# A minibinder against ribosomal protein uS4

The starting design is an acidic, 89-residue helical minibinder that rests against a basic face of small ribosomal subunit protein uS4 from a Hadesarchaea archaeon. All structures and binding outcomes described here are computed predictions, and none has been measured experimentally.

Target sequence: MKRQRKKYQKPLRPWDAERMQVEEKLVGRYGLKNKRELWRMQAILRGWRSQARRLLASKGVQAERETKQLLSRLHRLGLVGENATLDDVLGLTLENVLERRLQTVVWRRGLARSSKHARQLITHRKLLLDGEVVCSPSLLLERGMEEKLEVRD

Starting binder sequence: EKIKIEDYFILLIEFIAELIYNFPEFPNSENAEEYLEEFEEEFPYLFEELIYKIEQDEDGDEEDYEELLNVFDIYDIVIDFFEEEIEEQ

Folding the sequences together gives this model.
Amino acid sequence: MKRQRKKYQKPLRPWDAERMQVEEKLVGRYGLKNKRELWRMQAILRGWRSQARRLLASKGVQAERETKQLLSRLHRLGLVGENATLDDVLGLTLENVLERRLQTVVWRRGLARSSKHARQLITHRKLLLDGEVVCSPSLLLERGMEEKLEVRD
Amino acid sequence: EKIKIEDYFILLIEFIAELIYNFPEFPNSENAEEYLEEFEEEFPYLFEELIYKIEQDEDGDEEDYEELLNVFDIYDIVIDFFEEEIEEQ
């Protein structure tokens, strides 16, 4: 089969090579399967930041309620503290989110020798969370659940 | 005229559909793996264009990022399917 012709022209951007290098480093550092896992986390973070920007410009009881809900959600994920503000959400980095991935937490707590080893443990059903087998390396682990992680035979 | 956020989502879906439609001999092509790799190289540019549009457009908000994640789910399923088909050859 002949190669398919591209349907649209992609722009050549001077920073594309630099971005690719940063993405490759992050994929390697956190033991991700591919760049798509990274882009998914980026989209999640940008959504939270977009909500925070909108709420900073908003006034009223509904905006205050939504602010509390967003901050409570991020606090449950271990990304912000109890007294966090919307500015703290804007200060979140992609690395902050990546650190809350189950794969990363398993590695950081010393249950695995490396991030790649942590991924193997999870995908081979060797990891228990509160007594239950967990198989998703990309799970964003809630605050306090780290103590409930166990490796099984 | 200006391309709206909704039009970018349509382009992303059409991009995914193009893989299915224009590769009728997939996975029987000896170039199937190279073809899939070229398709995957284009997705980051469409993704970045959409993010840029969401951030620059006054109408962009967090619901657009939620929709982007839905498109990602579809994309992942389609790519994984074709990767499996290639491996079975």
């Amino acid at each position: 089969m002949k190669r398919q012709r591209k349907k649209y022209q992609k722009p050549l951007r001077p920073w594309d090579a630099e971005r690719m290098q940063v993405e490759e480093k992050l994929v390697g550092r956190y033991g991700l399967k591919n760049k798509r896992e990274l882009w998914r986390m980026q989209a999640i973070l940008r959504g939270w930041r977009s909500q925070a920007r909108r709420l900073l410009a908003s006034k009223g009881v509904q905006a205050e309620r939504e602010t509390k809900q967003l901050l409570s959600r991020l606090h449950r994920l271990g990304l912000v503290g109890e007294n966090a503000t919307l500015d703290d959400v804007l200060g979140l980095t992609l690395e902050n989110v990546l650190e809350r991935r189950l794969q990363t937490v398993v590695w950081r707590r010393g249950l695995a020798r490396s991030s790649k080893h942590a991924r193997q443990l999870i995908t081979h059903r060797k990891l228990l969370l509160d007594g239950e087998v967990v198989c998703s390396p990309s799970l964003l682990l809630e605050r306090g659940m780290e103590e409930k992680l166990e490796v099984r035979d | 005229e200006k391309i709206k956020i909704e039009d970018y989502f349509i382009l992303l879906i059409e991009f995914i559909a193009e893989l299915i439609y224009n590769f009728p001999e997939f996975p029987n092509s000896e170039n199937a793996e190279e073809y899939l790799e070229e398709f995957e190289e284009e997705f980051p540019y469409l993704f970045e264009e959409l993010i840029y549009k969401i951030e620059q457009d006054e109408d962009g908000d967090e619901e657009d990022y939620e929709e982007l994640l839905n498109v990602f789910d579809i994309y992942d399923i389609v790519i994984d399917f074709f990767e499996e088909e290639i491996e079975e050859q």

The binder's second and third helices supply most of the interface. Its F43, P44, F47 and F72 gather around target W39, while its Y65 and L69 lie farther along the same target helix. Around them, binder carboxylates pair with arginines, including target R19, R36, R40 and R46. This design is the first reference, and each variant is built on, and compared with, the best design so far.

## 1. L50→A

Binder L50, in helix 2, makes no lasting contact with the target. Shortening it to alanine is predicted to strengthen binding, and the variant becomes the reference.

Alanine makes no contact either, but the pose shifts. Binder F47 and I51 now rest on target A43, and binder Y45 on target R13. Binder E48 moves away from the like charge of target E23, while binder E62 loses its contacts with target G47 and S50. The benefit is probably indirect, arising from how the helix settles.

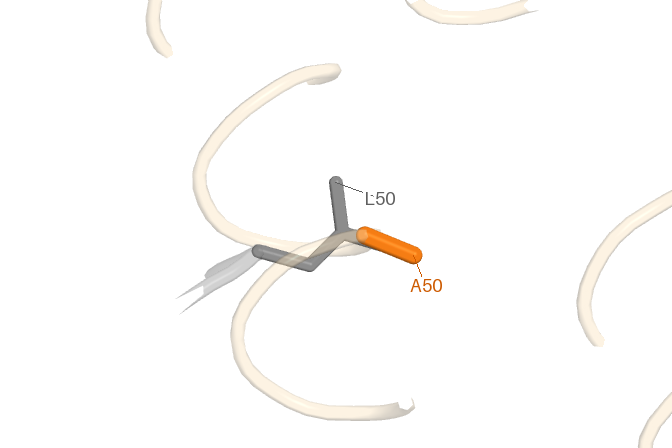
The L50→A site, with no target residue near enough to draw; close-ups show old side chains in gray, new ones in orange and target residues in blue. Each close-up shows one of several predicted models, with close polar atoms joined by dashes; the text follows the consensus of the predictions, so the two can differ.

## 2. E49→P

Binder E49, in helix 2, lies against target P11. Proline here is predicted to weaken binding sharply, so the reference stands.

The binder no longer has a reliable placement. Proline lacks the backbone amide hydrogen that a helix needs, and it probably distorts this central part of the binding surface.

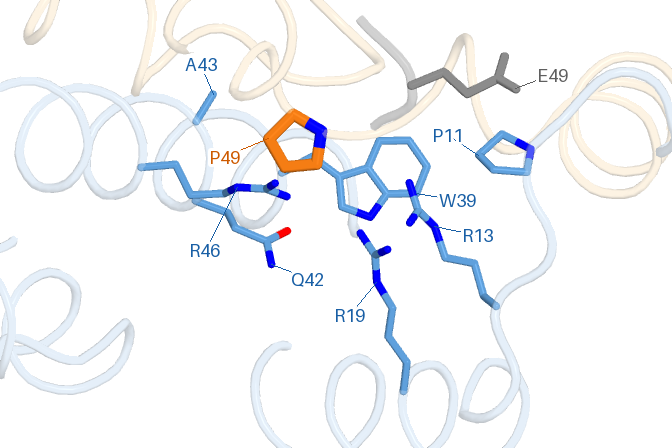
E49→P, overlaid on the reference pose near target P11, R13, R19 and R46.

## 3. Y45→R, E48→D and E62→P

In helix 2, binder Y45 touches target R13 and D16, and binder E48 forms a salt bridge with target R19. Binder E62, in helix 3, hydrogen-bonds to target Q51. Together the swaps are predicted to weaken binding greatly, and none is kept.

No dependable pose emerges. Arginine brings positive charge near target R13, aspartate shortens the reach toward R19, and proline may disturb helix 3. Any of these could be responsible.

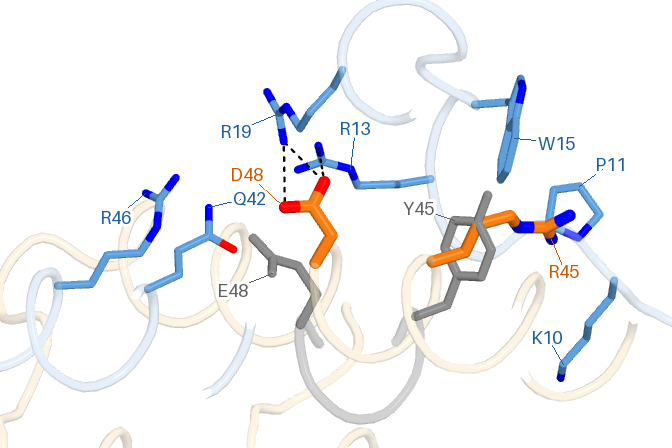
Y45→R and E48→D beside target R13, W15, R19 and R46.

## 4. E18→M

Binder E18, in helix 1, only grazes target R5. Methionine is predicted to weaken binding considerably and is discarded.

The arrangement of the complex becomes uncertain. Losing negative charge near the target's basic N-terminus may matter, but so faint a contact does not explain the size of the effect.

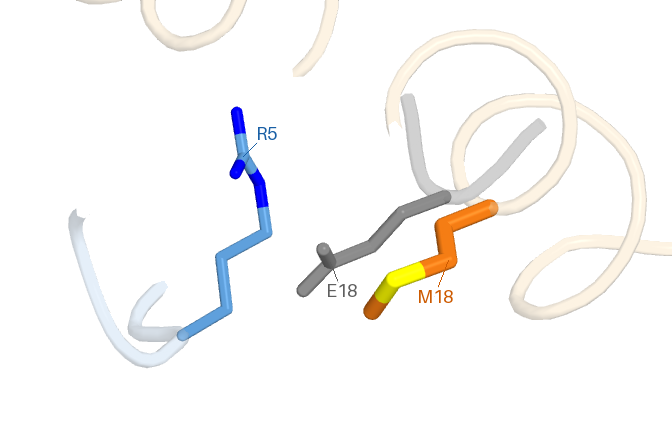
E18→M next to target R5.

## 5. E42→K, Y45→K and L69→I

Binder E42 pairs with target R5, binder Y45 touches target R13 and D16, and binder L69, in helix 3, sits against target R40 and I44. This combination is predicted to weaken binding severely, leaving the reference unchanged.

No convincing pose is found. The lysines plausibly repel nearby target arginines, and β-branched isoleucine may fit less well than leucine, though these effects cannot be separated.

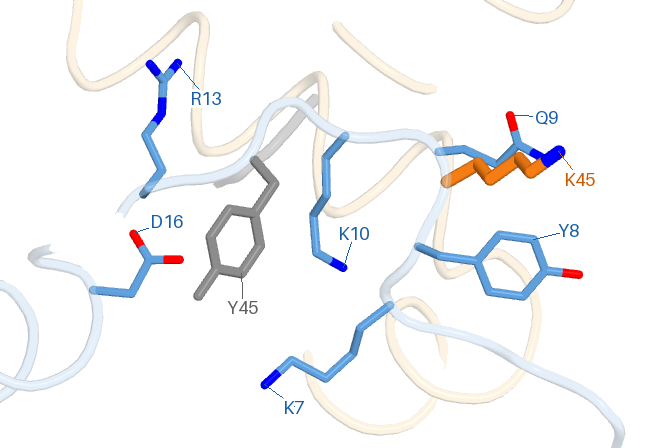
Y45→K, overlaid on the reference pose near target Y8, K10, R13 and D16.

## 6. L69→M

This variant changes only binder L69, the leucine against target R40 and I44. The swap is predicted to weaken binding by a wide margin and is dropped.

The binder's position is again poorly defined. Methionine and the isoleucine of variant 5 are both hydrophobic, which suggests that this site depends on leucine's particular shape.

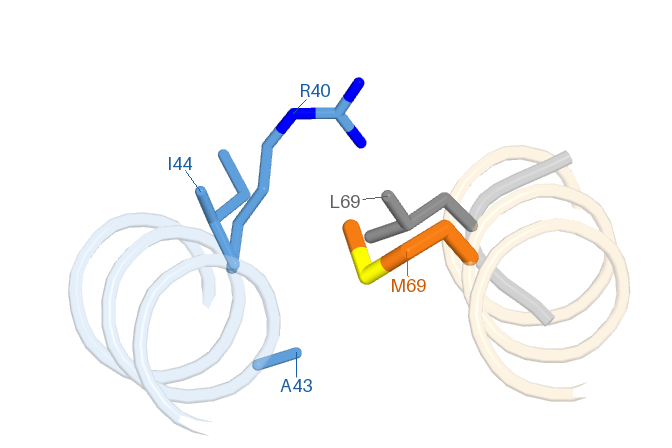
L69→M among target R40, A43 and I44.

## 7. E55→Q

Binder E55, in helix 2, forms a salt bridge with target R46. Glutamine is predicted to weaken binding markedly, so glutamate stays.

The variant has no trustworthy pose. Because glutamine is nearly the same size but neutral, the missing charge is the likely cause.

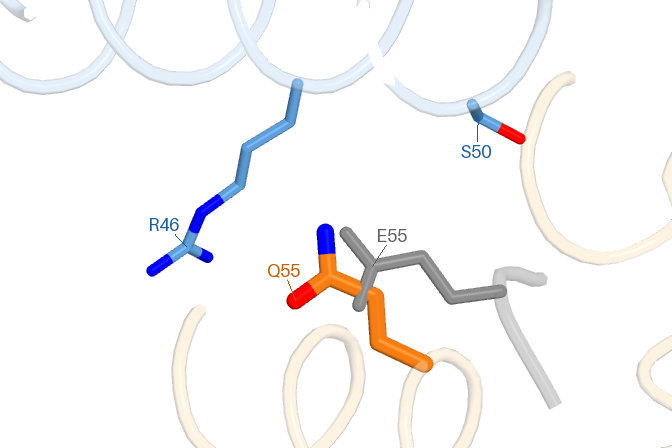
E55→Q beside target R46 and S50.

## 8. E48→L

Binder E48, the partner of target R19, is now changed alone. Leucine is predicted to weaken binding substantially and is not retained.

A well-defined complex no longer forms in the prediction. Leucine cannot make the salt bridge and probably leaves the surrounding arginines without a countercharge.

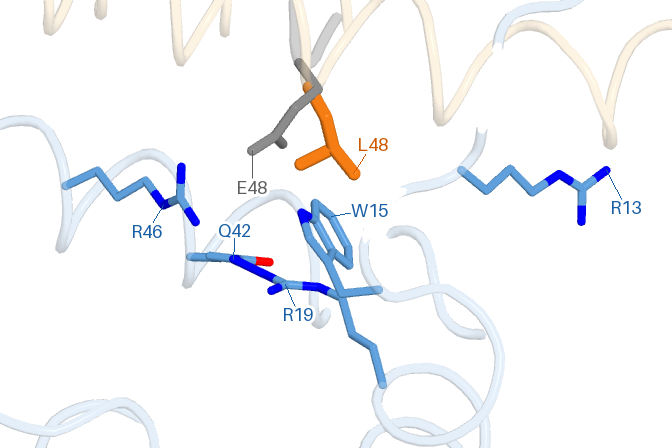
E48→L near target R13, W15, R19 and R46.

## 9. N31→S

Binder N31, in helix 2, has no persistent target contact. Serine is predicted to weaken binding greatly, and the reference holds.

Serine also stays clear of the target, but contacts change elsewhere. Binder Y52 replaces Y45 on target R13, binder L69 replaces I51 on target A43, and binder E62 loses its hydrogen bond to target Q51. Binder E48 again approaches target E23, a possible source of repulsion. Why this distant swap has such effects is unclear.

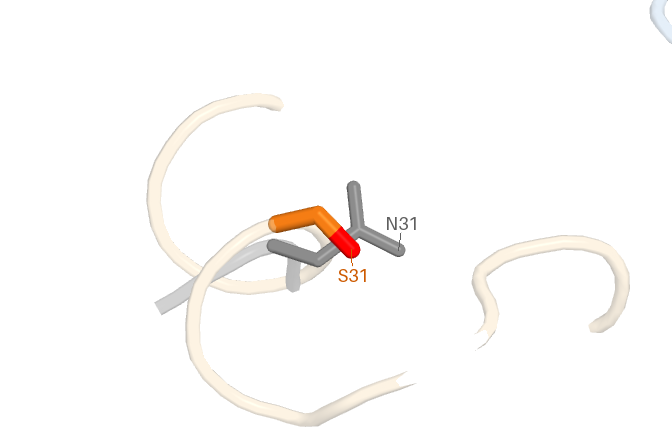
N31→S, with the reference binder overlaid on the variant's pose and no target residue close enough to draw.

## 10. Y52→D and Y65→W

Binder Y52, in helix 2, just brushes target R46, while binder Y65, in helix 3, covers target R46, G47 and S50. The pair is predicted to strengthen binding, and both swaps enter the reference.

D52 forms salt bridges with target R13 and R46, and W65 covers the same residues as the tyrosine. Binder L46 gains contact with target Y8, while binder Y45 leaves target R13 and binder E62 leaves target Q51. The added charge and the broader ring, over the space left by glycine, may each help, but neither is tested alone.

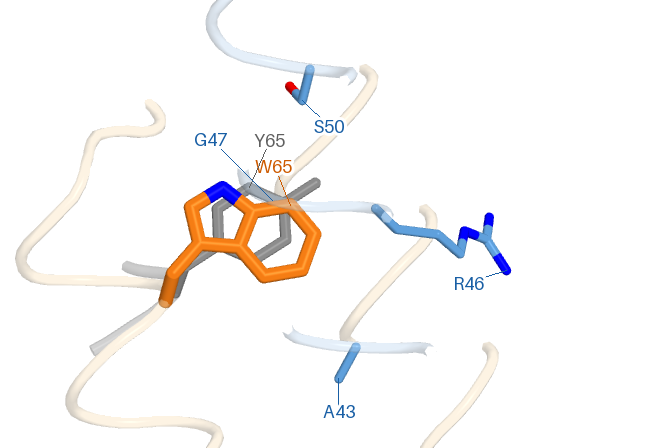
Y65→W against target A43, R46, G47 and S50.

## 11. E49→S

In the current reference, binder E49 leans on target Y8. Serine is predicted to strengthen binding and is carried forward.

S49 has no lasting target contact, although binder N22 now touches target R3. The contacts do not clearly explain the gain. Glutamate appears dispensable here, which supports a backbone explanation for the proline result in variant 2.

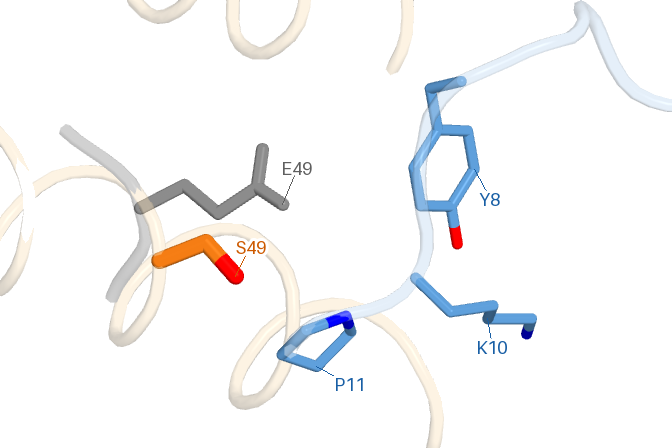
E49→S near target Y8, K10 and P11.

## 12. E48→K

Binder E48 now rests on target W15 and bridges target R19 and R46. Reversing its charge is predicted to weaken binding steeply, so the swap is set aside.

K48 holds no steady target contact and the pose shifts, separating binder N22 from target R3 and binder L46 from target Y8. Lost salt bridges, compounded by repulsion from the arginines, are the probable cause.

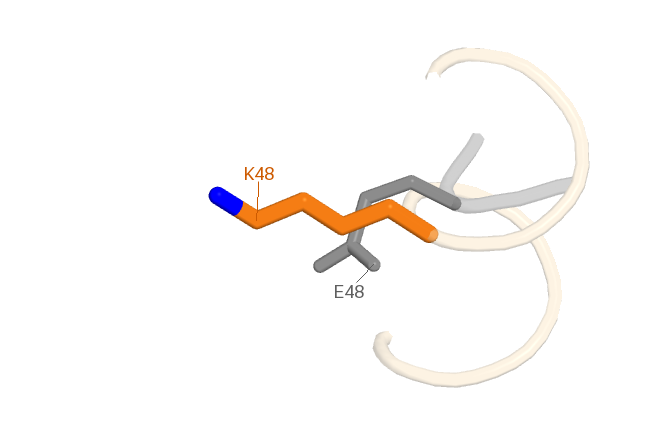
E48→K, with the reference binder overlaid on the variant's pose and no target residue within drawing range.

## 13. I13→L, I79→M and D80→N

Binder I13, in helix 1, makes no regular target contact. In helix 3, binder I79 touches target R36, and binder D80 forms salt bridges with target K33 and R36. These swaps are predicted to strengthen binding, and all three join the reference.

L13 remains off the interface, M79 still touches R36, and N80 hydrogen-bonds to K33 and R36. Binder E40 gains packing against target R36 and W39, while binder Y45 loses a hydrogen bond to the target W15 backbone and binder E48 loses its bridge to target R46. Other acids near R36 may make the charge at position 80 expendable, but no single swap can be credited.

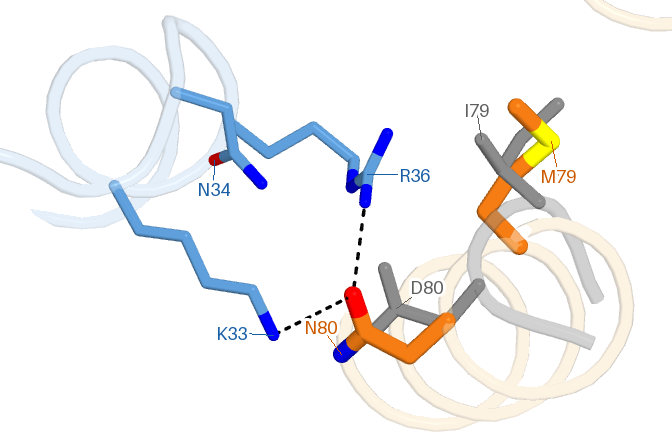
D80→N and I79→M beside target K33, N34 and R36.

## 14. E48→K and F72→M

Binder E48 pairs with target R19, and binder F72, in helix 3, nestles among target R36, W39 and R40. Changing both is predicted to weaken binding heavily, and neither swap is adopted.

The binder finds no secure placement. Given variant 12, lysine alone could account for the loss, so the cost of removing the aromatic ring remains unknown.

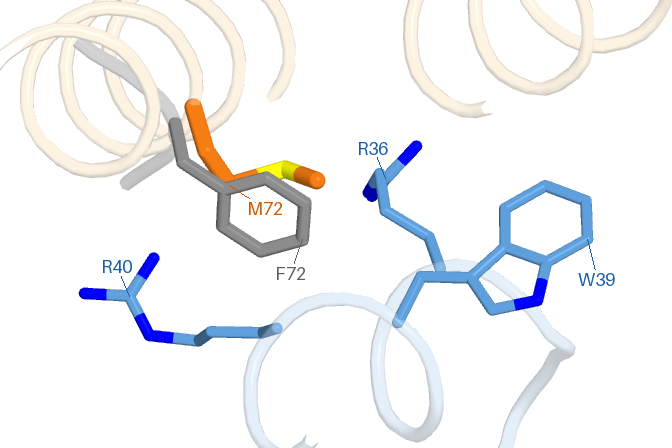
F72→M among target R36, W39 and R40.

## 15. L68→M and D76→S

In helix 3, binder L68 lightly touches target A43, and binder D76 forms a salt bridge with target R36. The swaps are predicted to weaken binding a great deal, and the reference is retained.

The pose is left unresolved. Losing the salt bridge is a plausible reason, although methionine may also disturb packing.

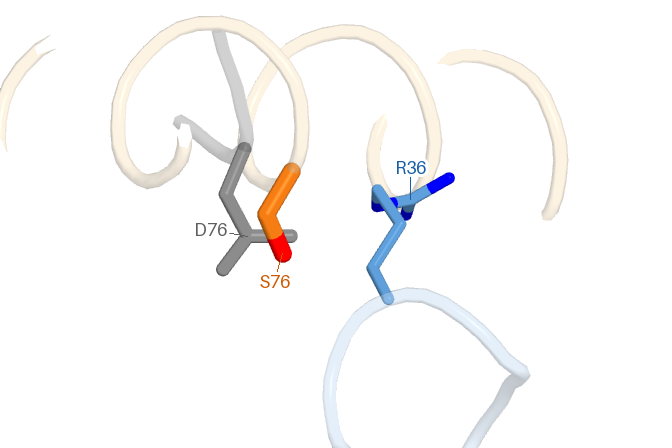
D76→S, overlaid on the reference pose beside target R36.

## What the predictions favor

The best design is variant 13, which carries I13→L, E49→S, L50→A, Y52→D, Y65→W, I79→M and D80→N. It is predicted to bind far more strongly than the starting design, with a confidently modelled interface.

Final binder sequence: EKIKIEDYFILLLEFIAELIYNFPEFPNSENAEEYLEEFEEEFPYLFESAIDKIEQDEDGDEEDWEELLNVFDIYDIVMNFFEEEIEEQ

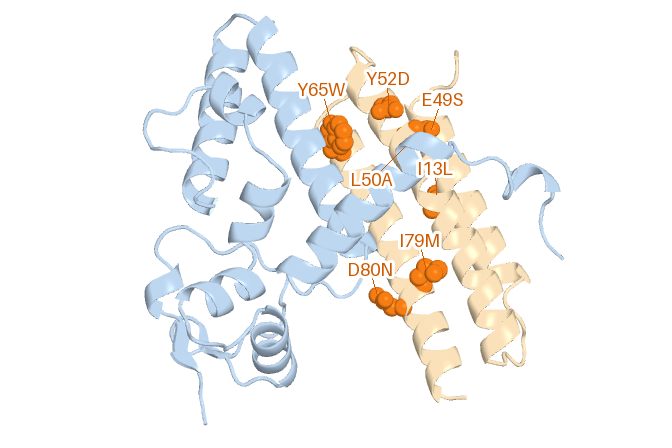
The final complex, with the target in pale blue, the binder in pale orange and side chains that differ from the start as orange spheres.

The predictions favor a hydrophobic strip along the target helix running from R36 to S50. Binder F43, P44, F47 and F72 surround target W39, binder I51 meets target A43, and a large aromatic at binder position 65 covers target G47. Several of these positions are never varied, so their roles are inferred from contacts. Binder position 69, against target I44, prefers leucine to methionine.

Around this strip, the predictions favor acids facing the target's arginines. The clearest cases are binder E48 opposite target R19 and binder E55 opposite target R46 and R53. Binder D52 adds a bridge to target R46, D73 to R40, and E40, D76 and E83 to R36. Neutral polar side chains suit binder positions 49 and 80, and a small one suits position 50.

The changes to avoid are removing or reversing the charge at binder positions 48 and 55 and putting proline into the middle of helix 2. Adding positive charge at binder positions 42 and 45 also looks unfavorable, though it is tested only in combination. Binder E18 and N31 are best left in place, even though their contacts reveal little of why they matter.